Nanobody designs against a phage XkdN-like protein

A phenylalanine in a loop is the only aromatic residue of this site on the target, a phage XkdN-like protein from Lentilactobacillus, or possibly one domain of it. All structures and binding outcomes here are computed, and none comes from an assay.

Target sequence: MTENLNDFLLENVDNEPETEEIEFKGFKSPFVIKSLTATELKEIQKRHTRKVLNKQTRTVTVDSDADAISDDLIVSSIVVPDLNNAQLQKSWGVVANPGKLLRKMLLAGQYGELAEKVQTLSGFDAEDLTSLVDEAKK

Starting nanobody: QVQLVESGGGLVQPRGSLRLSCAASGFTVFFQAMSWYRQAPGKEREMVSTIEPFFGETNYSDSVKGRFTISRDNAKNTVYLHMNSLKPEDTAVYYCNAEGNPSVPWGQGTQVTVSS

Predicted structure:
């Protein structure tokens, strides 16, 4: 059996993230998102998730900030527009806060759609198409 | 509107099994540490199990390890508690909770009764 190590070398794989364009009402240009790697997602989780020991029950509980996680995930995925651009932030009345910027720019439903698409594009679609088919039958 | 709705409780014989469901709306469980808690009459609410955001690492109290399994269906935005080998001491109202997120109110819970 011949080793296929060369097939896995960085120079021999397509390591570009997947991208997707999303058009939102109110914007003349589409948003563009990219897939995130497992390393990037783990880093986001670590930034916003804390493990706390409960001495009485001798159990570990997990404390996380879901809004911060959602903002961090989506902001990390957005390629267009550049949410770190100071002129863009200033035009929406924010300072050095791309998550707040995003929540100001988008309607709640648009933010939710973006979160769902980032999850799917990064490979966290465990239901495959089954859930979407079930929704369509309704 | 942000809410959690528990279901699937009932009366079950000892050593029986149940699956509880926690349907979330107004937020995404994938991004959130989600937990099951239970409270028996006259006792303090206690943590049963937790599932972490993203990769779904799980934690269990000593009293349920090996018998209960927490899981998550991201497409249905639902968290489950699979309970096996049920004992009378598992009798309680079971609640799911978005751990560390005060914006998510507790639901009504679902009653699990294990008959002796």
């Amino acid at each position: 059996m011949t080793e296929n190590l060369n097939d896995f070398l960085l120079e021999n794989v397509d390591n570009e993230p997947e991208t997707e364009e999303i058009e939102f009402k109110g914007f003349k240009s589409p948003f563009v998102i990219k897939s995130l790697t497992a390393t990037e997602l783990k880093e986001i989780q670590k930034r916003h998730t804390r493990k706390v020991l409960n001495k009485q029950t001798r159990t570990v509980t997990v404390d996380s900030d879901a809004d911060a996680i959602s903002d961090d995930l989506i902001v990390s995925s957005i390629v267009v527009p550049d949410l770190n651009n100071a002129q863009l932030q200033k035009s929406w009345g924010v300072v050095a806060n791309p998550g707040k910027l995003l929540r100001k720019m988008l309607l709640a439903g648009q933010y939710g759609e973006l979160a769902e698409k980032v999850q799917t594009l990064s490979g966290f679609d465990a239901e495959d198409l089954t859930s979407l088919v079930d929704e369509a039958k309704k | 509107q942000v809410q959690l709705v528990e279901s699937g409780g009932g009366l079950v014989q000892p050593r029986g099994s149940l699956r509880l469901s926690c349907a979330a709306s107004g937020f995404t469980v994938f991004f959130q540490a989600m937990s099951w808690y239970r409270q028996a009459p006259g006792k303090e609410r206690e943590m049963v199990s937790t599932i972490e955001p993203f990769f779904g690492e799980t934690n269990y109290s000593d009293s349920v390890k090996g018998r209960f399994t927490i899981s998550r269906d991201n497409a249905k935005n639902t968290v489950y508690l699979h309970m096996n080998s049920l004992k009378p001491e598992d009798t309680a109202v079971y609640y799911c909770n978005a751990e560390g997120n005060p914006s998510v109110p507790w639901g009504q819970g679902t009653q699990v009764t294990v008959s002796s």

Numbering runs sequentially along each chain, without an antibody scheme. Edits are always to the binder, and each design is made from and compared with the best design so far.

1. Q: What follows from leucine in place of Glu52 and methionine in place of Phe54, both in CDR2? A: Predicted binding is improved, and both edits stay. The start has no reliable pose, but now Leu52 rests on target Val62, and Met54 on the target's helical Leu41, Ile44 and Ile69. Nonpolar side chains plausibly suit these hydrophobic surfaces, though neither edit is tested alone.

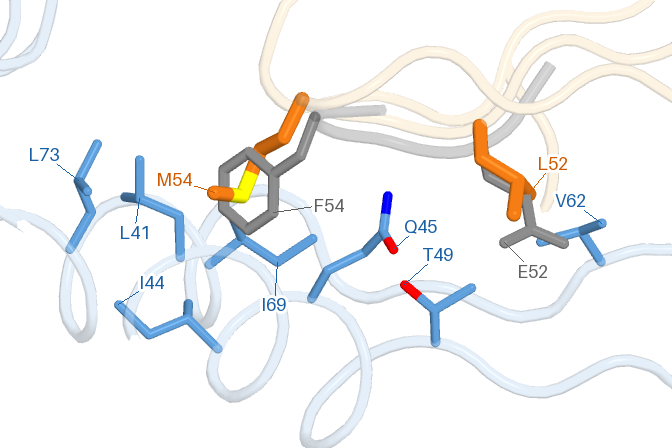
Leu52 and Met54 with target Leu41, Ile44, Val62 and Ile69; old side chains are gray, new ones orange and target residues blue. Dashes in these pictures mark polar contacts in a single prediction; only those that persist from model to model count as bonds in the text.

2. Q: How does asparagine in place of Thr28, in CDR1, fare? A: It ranks far better and is kept. Thr28 has no lasting contact, whereas Asn28 hydrogen-bonds to target Gln119, probably because its amide reaches further. Binder Gln32 also settles against target Ala66.

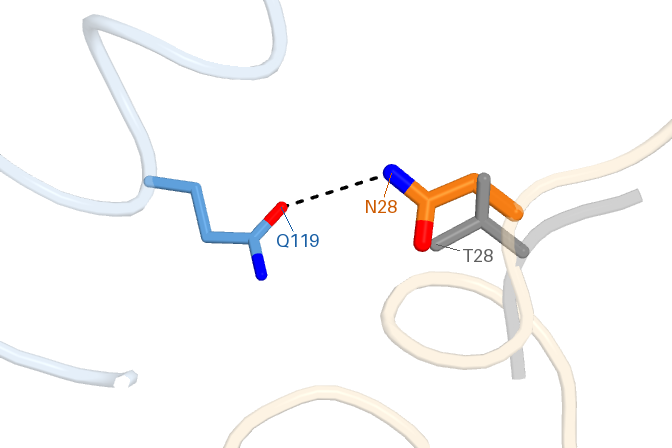
Asn28 with target Gln119.

3. Q: What about tyrosine in place of Leu52 and phenylalanine in place of Met54? A: The design ranks far worse, with no dependable pose. Leu52 lies on target Val62, and Met54 on target Leu41, Ile44, Gln45 and Ile69. Rigid rings may fit poorly here, but either edit could be responsible.

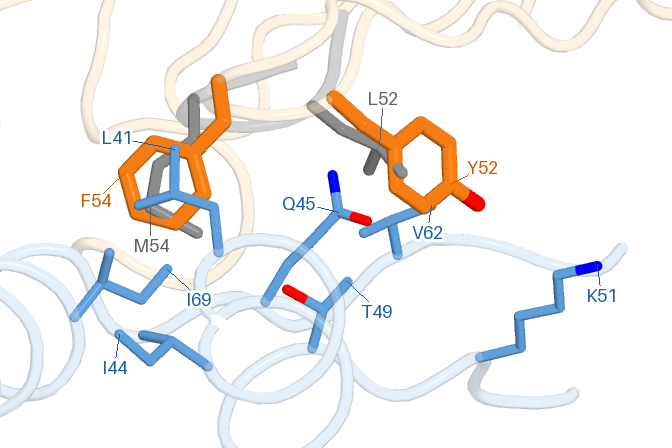
Tyr52 and Phe54 with target Leu41, Ile44, Val62 and Ile69.

4. Q: What happens in CDR1 with tyrosine in place of Phe30 and aspartate in place of Phe31? A: Predicted binding is greatly reduced, and the pose becomes uncertain. Phe30 contacts target Gln119 and Phe124, while Phe31 covers target Ala66, Ile69, Ser70, Leu73 and Ala115. Burying a charge on that largely nonpolar patch would be costly, although the added hydroxyl may matter too.

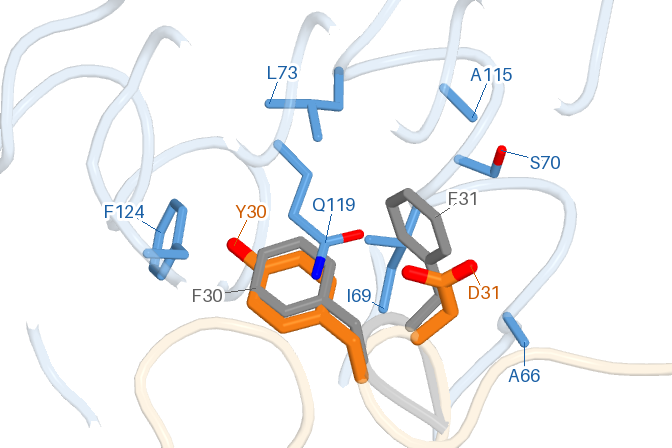
Tyr30 and Asp31, laid onto the earlier pose, with target Ile69, Leu73 and Phe124.

5. Q: What comes of phenylalanine in place of Gln32 and proline in place of Ala33? A: The modelled interface deteriorates sharply. Phe32 meets target Ala66 as Gln32 does, and Pro33 presses on target Val62 and Ser64, which Ala33 only grazes. However, binder Met54 loses target Ile69, so the changes in CDR1 may disturb packing nearby.

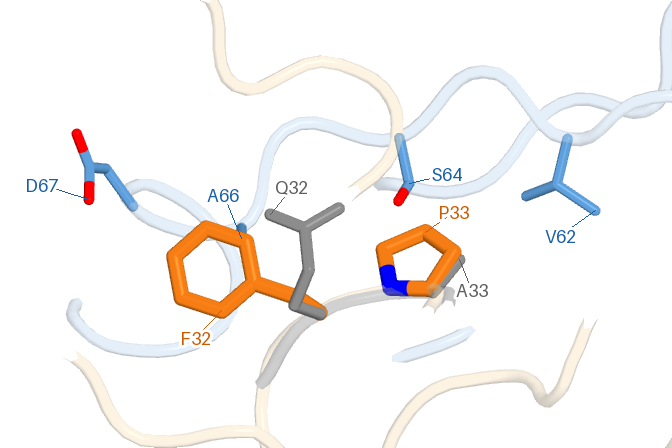
Phe32 and Pro33 with target Val62, Ser64 and Ala66.

6. Q: How does lysine in place of Leu52 compare? A: It is predicted to bind far more weakly. Lysine still lies against target Val62 but brings its positive charge close to target Lys51, making repulsion the likely cause.

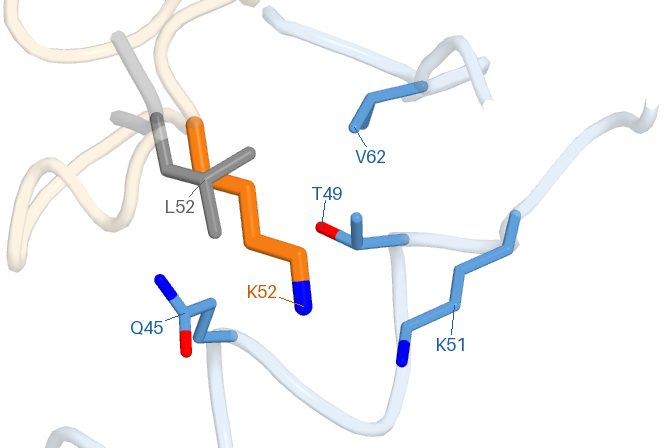
Lys52 with target Lys51 and Val62.

7. Q: And lysine in place of Asn28? A: This design ranks worse. The hydrogen bond to target Gln119 gives way to a salt bridge with target Glu116. A charge pair on a long, flexible side chain seems to be worth less here than the amide's bond.

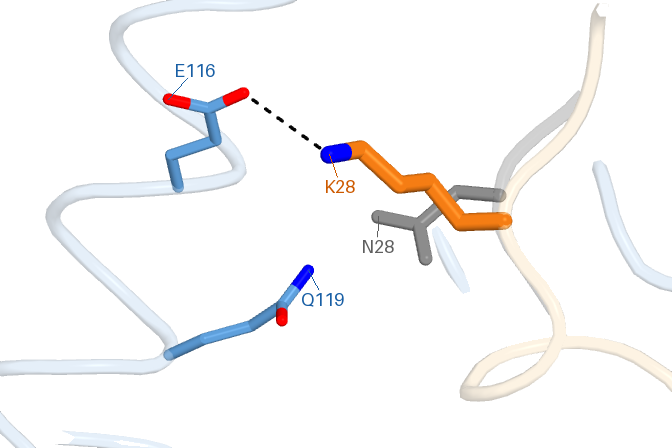
Lys28 with target Glu116 and Gln119.

8. Q: What results from leucine in place of Phe55, in CDR2, and aspartate in place of Ser103, in CDR3? A: The modelled interface improves, and both edits are carried forward. Leu55 keeps target Leu41 and Lys42 but gives up the ring's contacts with target Ala38 and Phe124. Neither residue at binder position 103 makes steady contact. Binder Leu52 gains target Gln45, binder Met54 reaches target Leu73, and framework Asp62 forms a salt bridge with target Arg58, while binder Pro53 loses its backbone hydrogen bond to target Gln45. The nanobody may seat better, but the credit cannot be assigned to either edit.

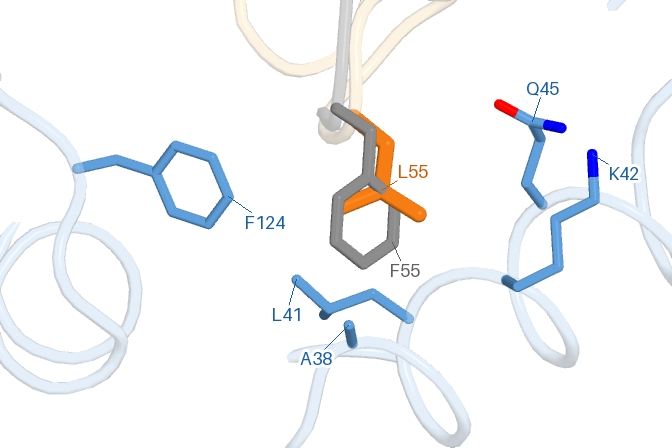
Leu55 with target Ala38, Leu41, Lys42 and Phe124.

9. Q: What do tyrosine in place of Phe31 and phenylalanine in place of Gly100, in CDR3, do? A: Predicted binding drops steeply, and the pose moves. Tyr31 trades target Ala115 for Ala66. Phe100 lies on target Val52, Val62 and Asp63, whereas glycine only brushes target Asp63 and Ser64. Binder Glu99 loses target Val62, and framework Asn74 swaps packing on target Asp125 for a hydrogen bond to the backbone of target Phe124. The extra bulk may displace the binder.

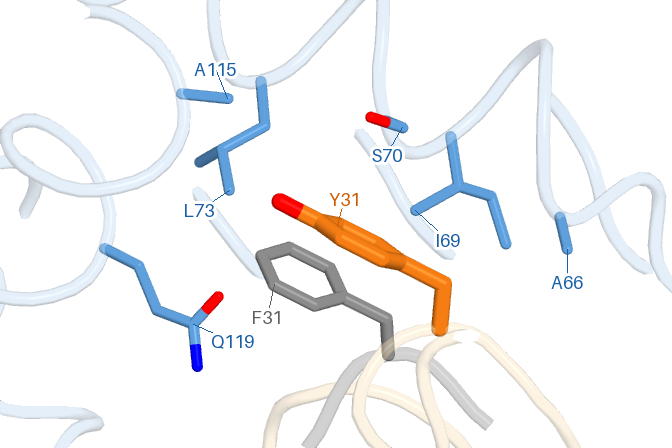
Tyr31 with target Ala66, Ile69, Leu73 and Ala115.

10. Q: How do tryptophan in place of Asn59, in CDR2, and glutamine in place of Glu99, in CDR3, fare? A: The design is predicted to bind more weakly. Trp59, like asparagine, scarcely reaches target Val60. Gln99 keeps the packing on target Val62 and adds a hydrogen bond to its backbone. Framework Met47 and Asn74 lose target Thr59 and Asp125 respectively, which may outweigh that gain.

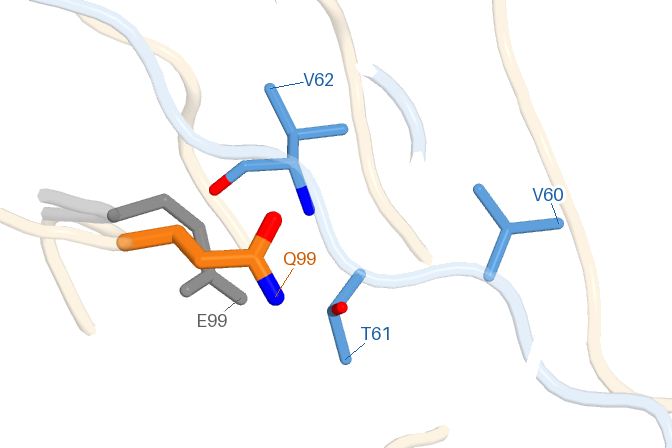
Gln99 with target Val60, Thr61 and Val62.

11. Q: What about leucine in place of Glu99 and threonine in place of Gly100? A: The result ranks far worse, without a trustworthy pose. Glu99 rests on target Val62, and Gly100 skims target Asp63 and Ser64. Both replacements for this glycine occur in poor designs, suggesting limited room, though neither is isolated.

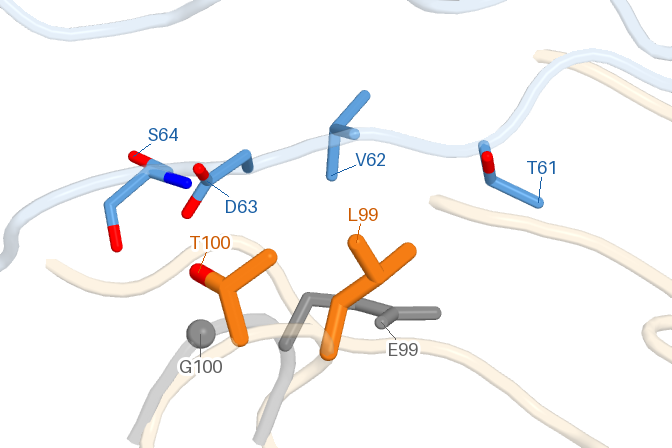
Leu99 and Thr100, laid onto the earlier pose, with target Val62, Asp63 and Ser64.

12. Q: What follows from tryptophan in place of Gln32 and histidine in place of Pro53, in CDR2? A: Predicted binding is much reduced. Trp32 covers target Ser64 and Ala66, where glutamine now makes only faint contact. His53 keeps proline's contact with target Ile69 and adds hydrogen bonds to target Gln45, His48 and Thr49. Despite these and other gains, binder Phe31 loses target Ala115, binder Met54 loses target Leu73, and the salt bridge to target Arg58 breaks. Those contacts appear to matter more.

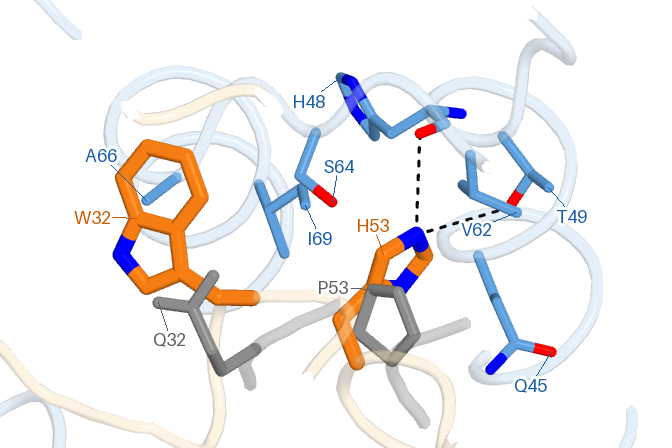
Trp32 and His53 with target Gln45, His48, Thr49, Ser64 and Ala66.

13. Q: What happens with phenylalanine in place of both Met54 and Leu55? A: The design ranks far worse. Phe54 touches the same target residues as methionine, Phe55 adds target Ala38 to Leu41 and Lys42, and binder Pro53 regains its backbone bond to target Gln45. These contacts do not explain the decline.

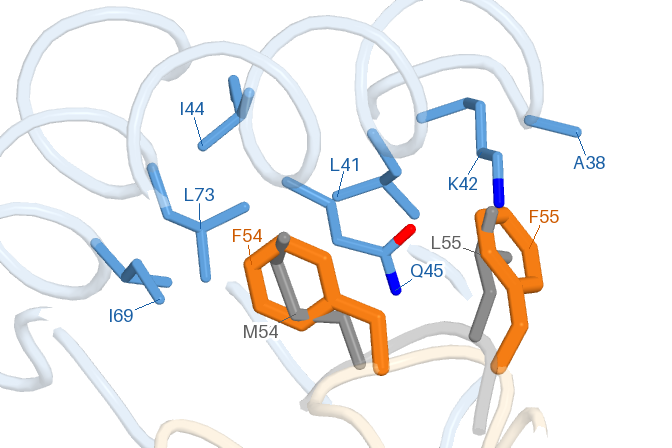
Phe54 and Phe55 with target Ala38, Leu41, Ile44 and Ile69.

14. Q: How do histidine in place of Phe30 and tyrosine in place of Glu57, in CDR2, compare? A: Predicted binding is far weaker, and no clear pose emerges. Glu57 forms a salt bridge with target Lys42 and a hydrogen bond to target Gln45, and tyrosine lacks its charge. Histidine is also more polar than the ring lying against target Phe124, so either edit could contribute.

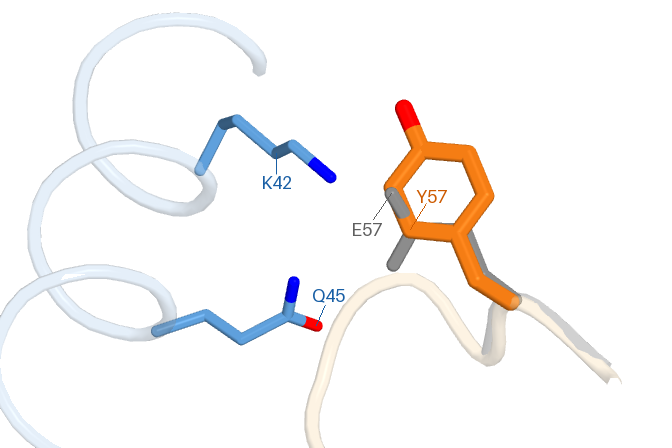
Tyr57, laid onto the earlier pose, with target Lys42 and Gln45.

15. Q: And tyrosine in place of Phe30 with phenylalanine in place of Leu55? A: The modelled interface deteriorates greatly as the binder shifts. Phe55 keeps target Leu41 and Lys42, but Tyr30 holds neither target Gln119 nor Phe124. Although some contacts form elsewhere, binder Asn28 loses its hydrogen bond and binder Phe31 leaves target Ser70 and Ala115. CDR1 seems dislodged, though neither edit is isolated.

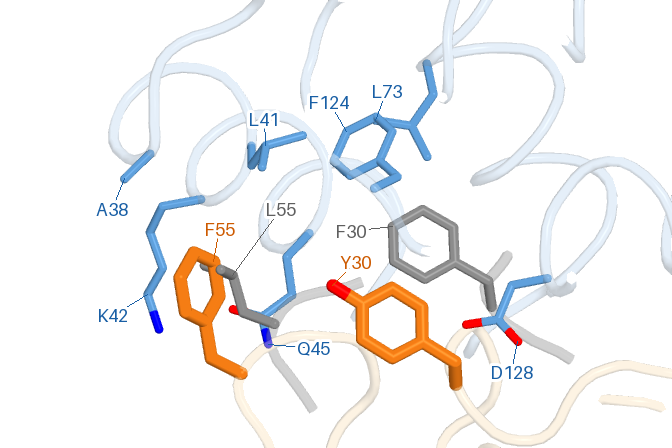
Tyr30 and Phe55 with target Leu41, Lys42 and Phe124.

16. Q: What comes of serine in place of Ala33 and leucine in place of Glu57? A: The design ranks far worse and has no reliable pose. Ala33 only grazes target Val62 and Ser64, whereas leucine cannot reproduce glutamate's bonds to target Lys42 and Gln45. That loss is a plausible cause, but serine may contribute.

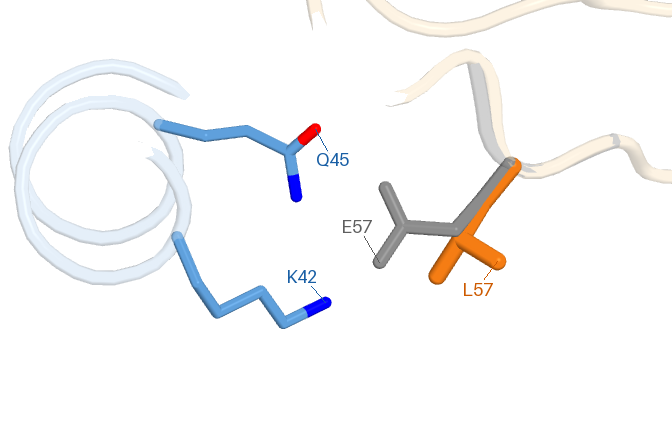
Leu57, laid onto the earlier pose, with target Lys42 and Gln45.

17. Q: What results from methionine in place of Phe30 and isoleucine in place of Met54? A: Predicted binding falls sharply, leaving the pose unresolved. The edits remove the ring against target Phe124 and shorten the side chain spanning target Leu41, Ile44, Gln45, Ile69 and Leu73. Both replacements are hydrophobic, so shape probably matters at one or both positions.

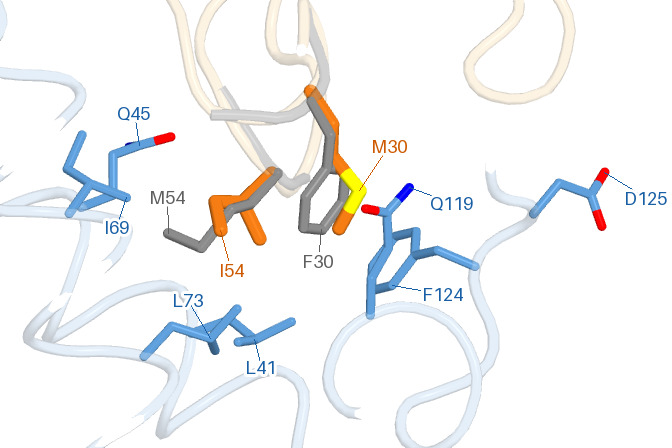
Met30 and Ile54, laid onto the earlier pose, with target Leu41, Ile69, Leu73 and Phe124.

18. Q: How does leucine in place of Phe30 fare? A: It is predicted to bind much more weakly. Leu30 still touches target Gln119 and Phe124, but the pose shifts. Binder Phe31 exchanges target Ala115 for Ala66 and Gln119, binder Met54 exchanges target Leu73 for Phe124, and the salt bridge to target Arg58 disappears. This lone edit suggests that phenylalanine's shape helps position the whole interface.

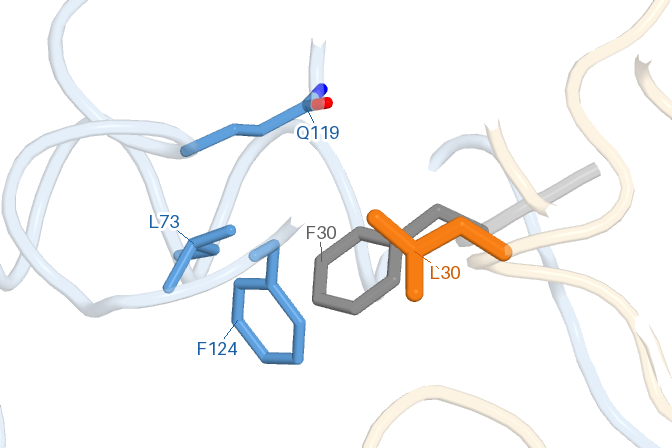
Leu30 with target Leu73, Gln119 and Phe124.

The best overall is design 8, which carries Asn28, Leu52, Met54, Leu55 and Asp103. It ranks far better than the start, and its interface is predicted with confidence.

Final sequence: QVQLVESGGGLVQPRGSLRLSCAASGFNVFFQAMSWYRQAPGKEREMVSTILPMLGETNYSDSVKGRFTISRDNAKNTVYLHMNSLKPEDTAVYYCNAEGNPDVPWGQGTQVTVSS

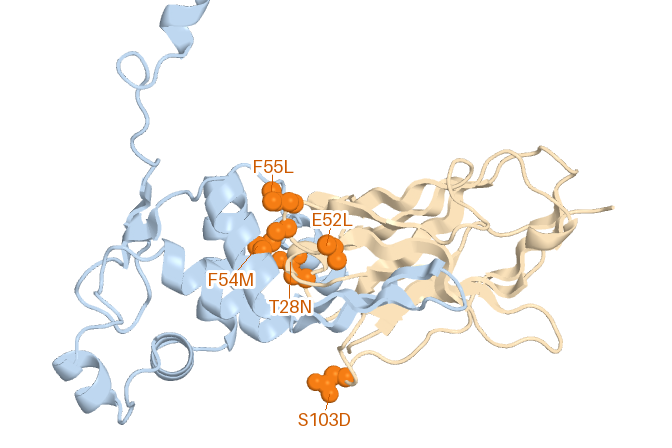
The final complex, with the target pale blue, the binder pale orange and side chains that differ from the start as orange spheres.

The predictions favor a hydrophobic center, with binder Phe30 against target Phe124, and binder Phe31 and Met54 on the helical patch around target Ile69 and Leu73. Beside these, they favor leucines at binder positions 52 and 55, facing target Val62 and Leu41 respectively. The preferred polar partners are binder Asn28 for target Gln119, binder Glu57 for target Lys42 and Gln45, and framework Asp62 for target Arg58.

Single edits argue against leucine at binder position 30 and lysine at 28 or 52, the last lying near target Lys51. Paired edits argue less firmly against added bulk at binder positions 32, 33, 53 and 100, rings at 52, 54 and 55, polar groups at 30 and 31, and removing the charge at 57. New contacts seldom pay off in these predictions when established ones are lost.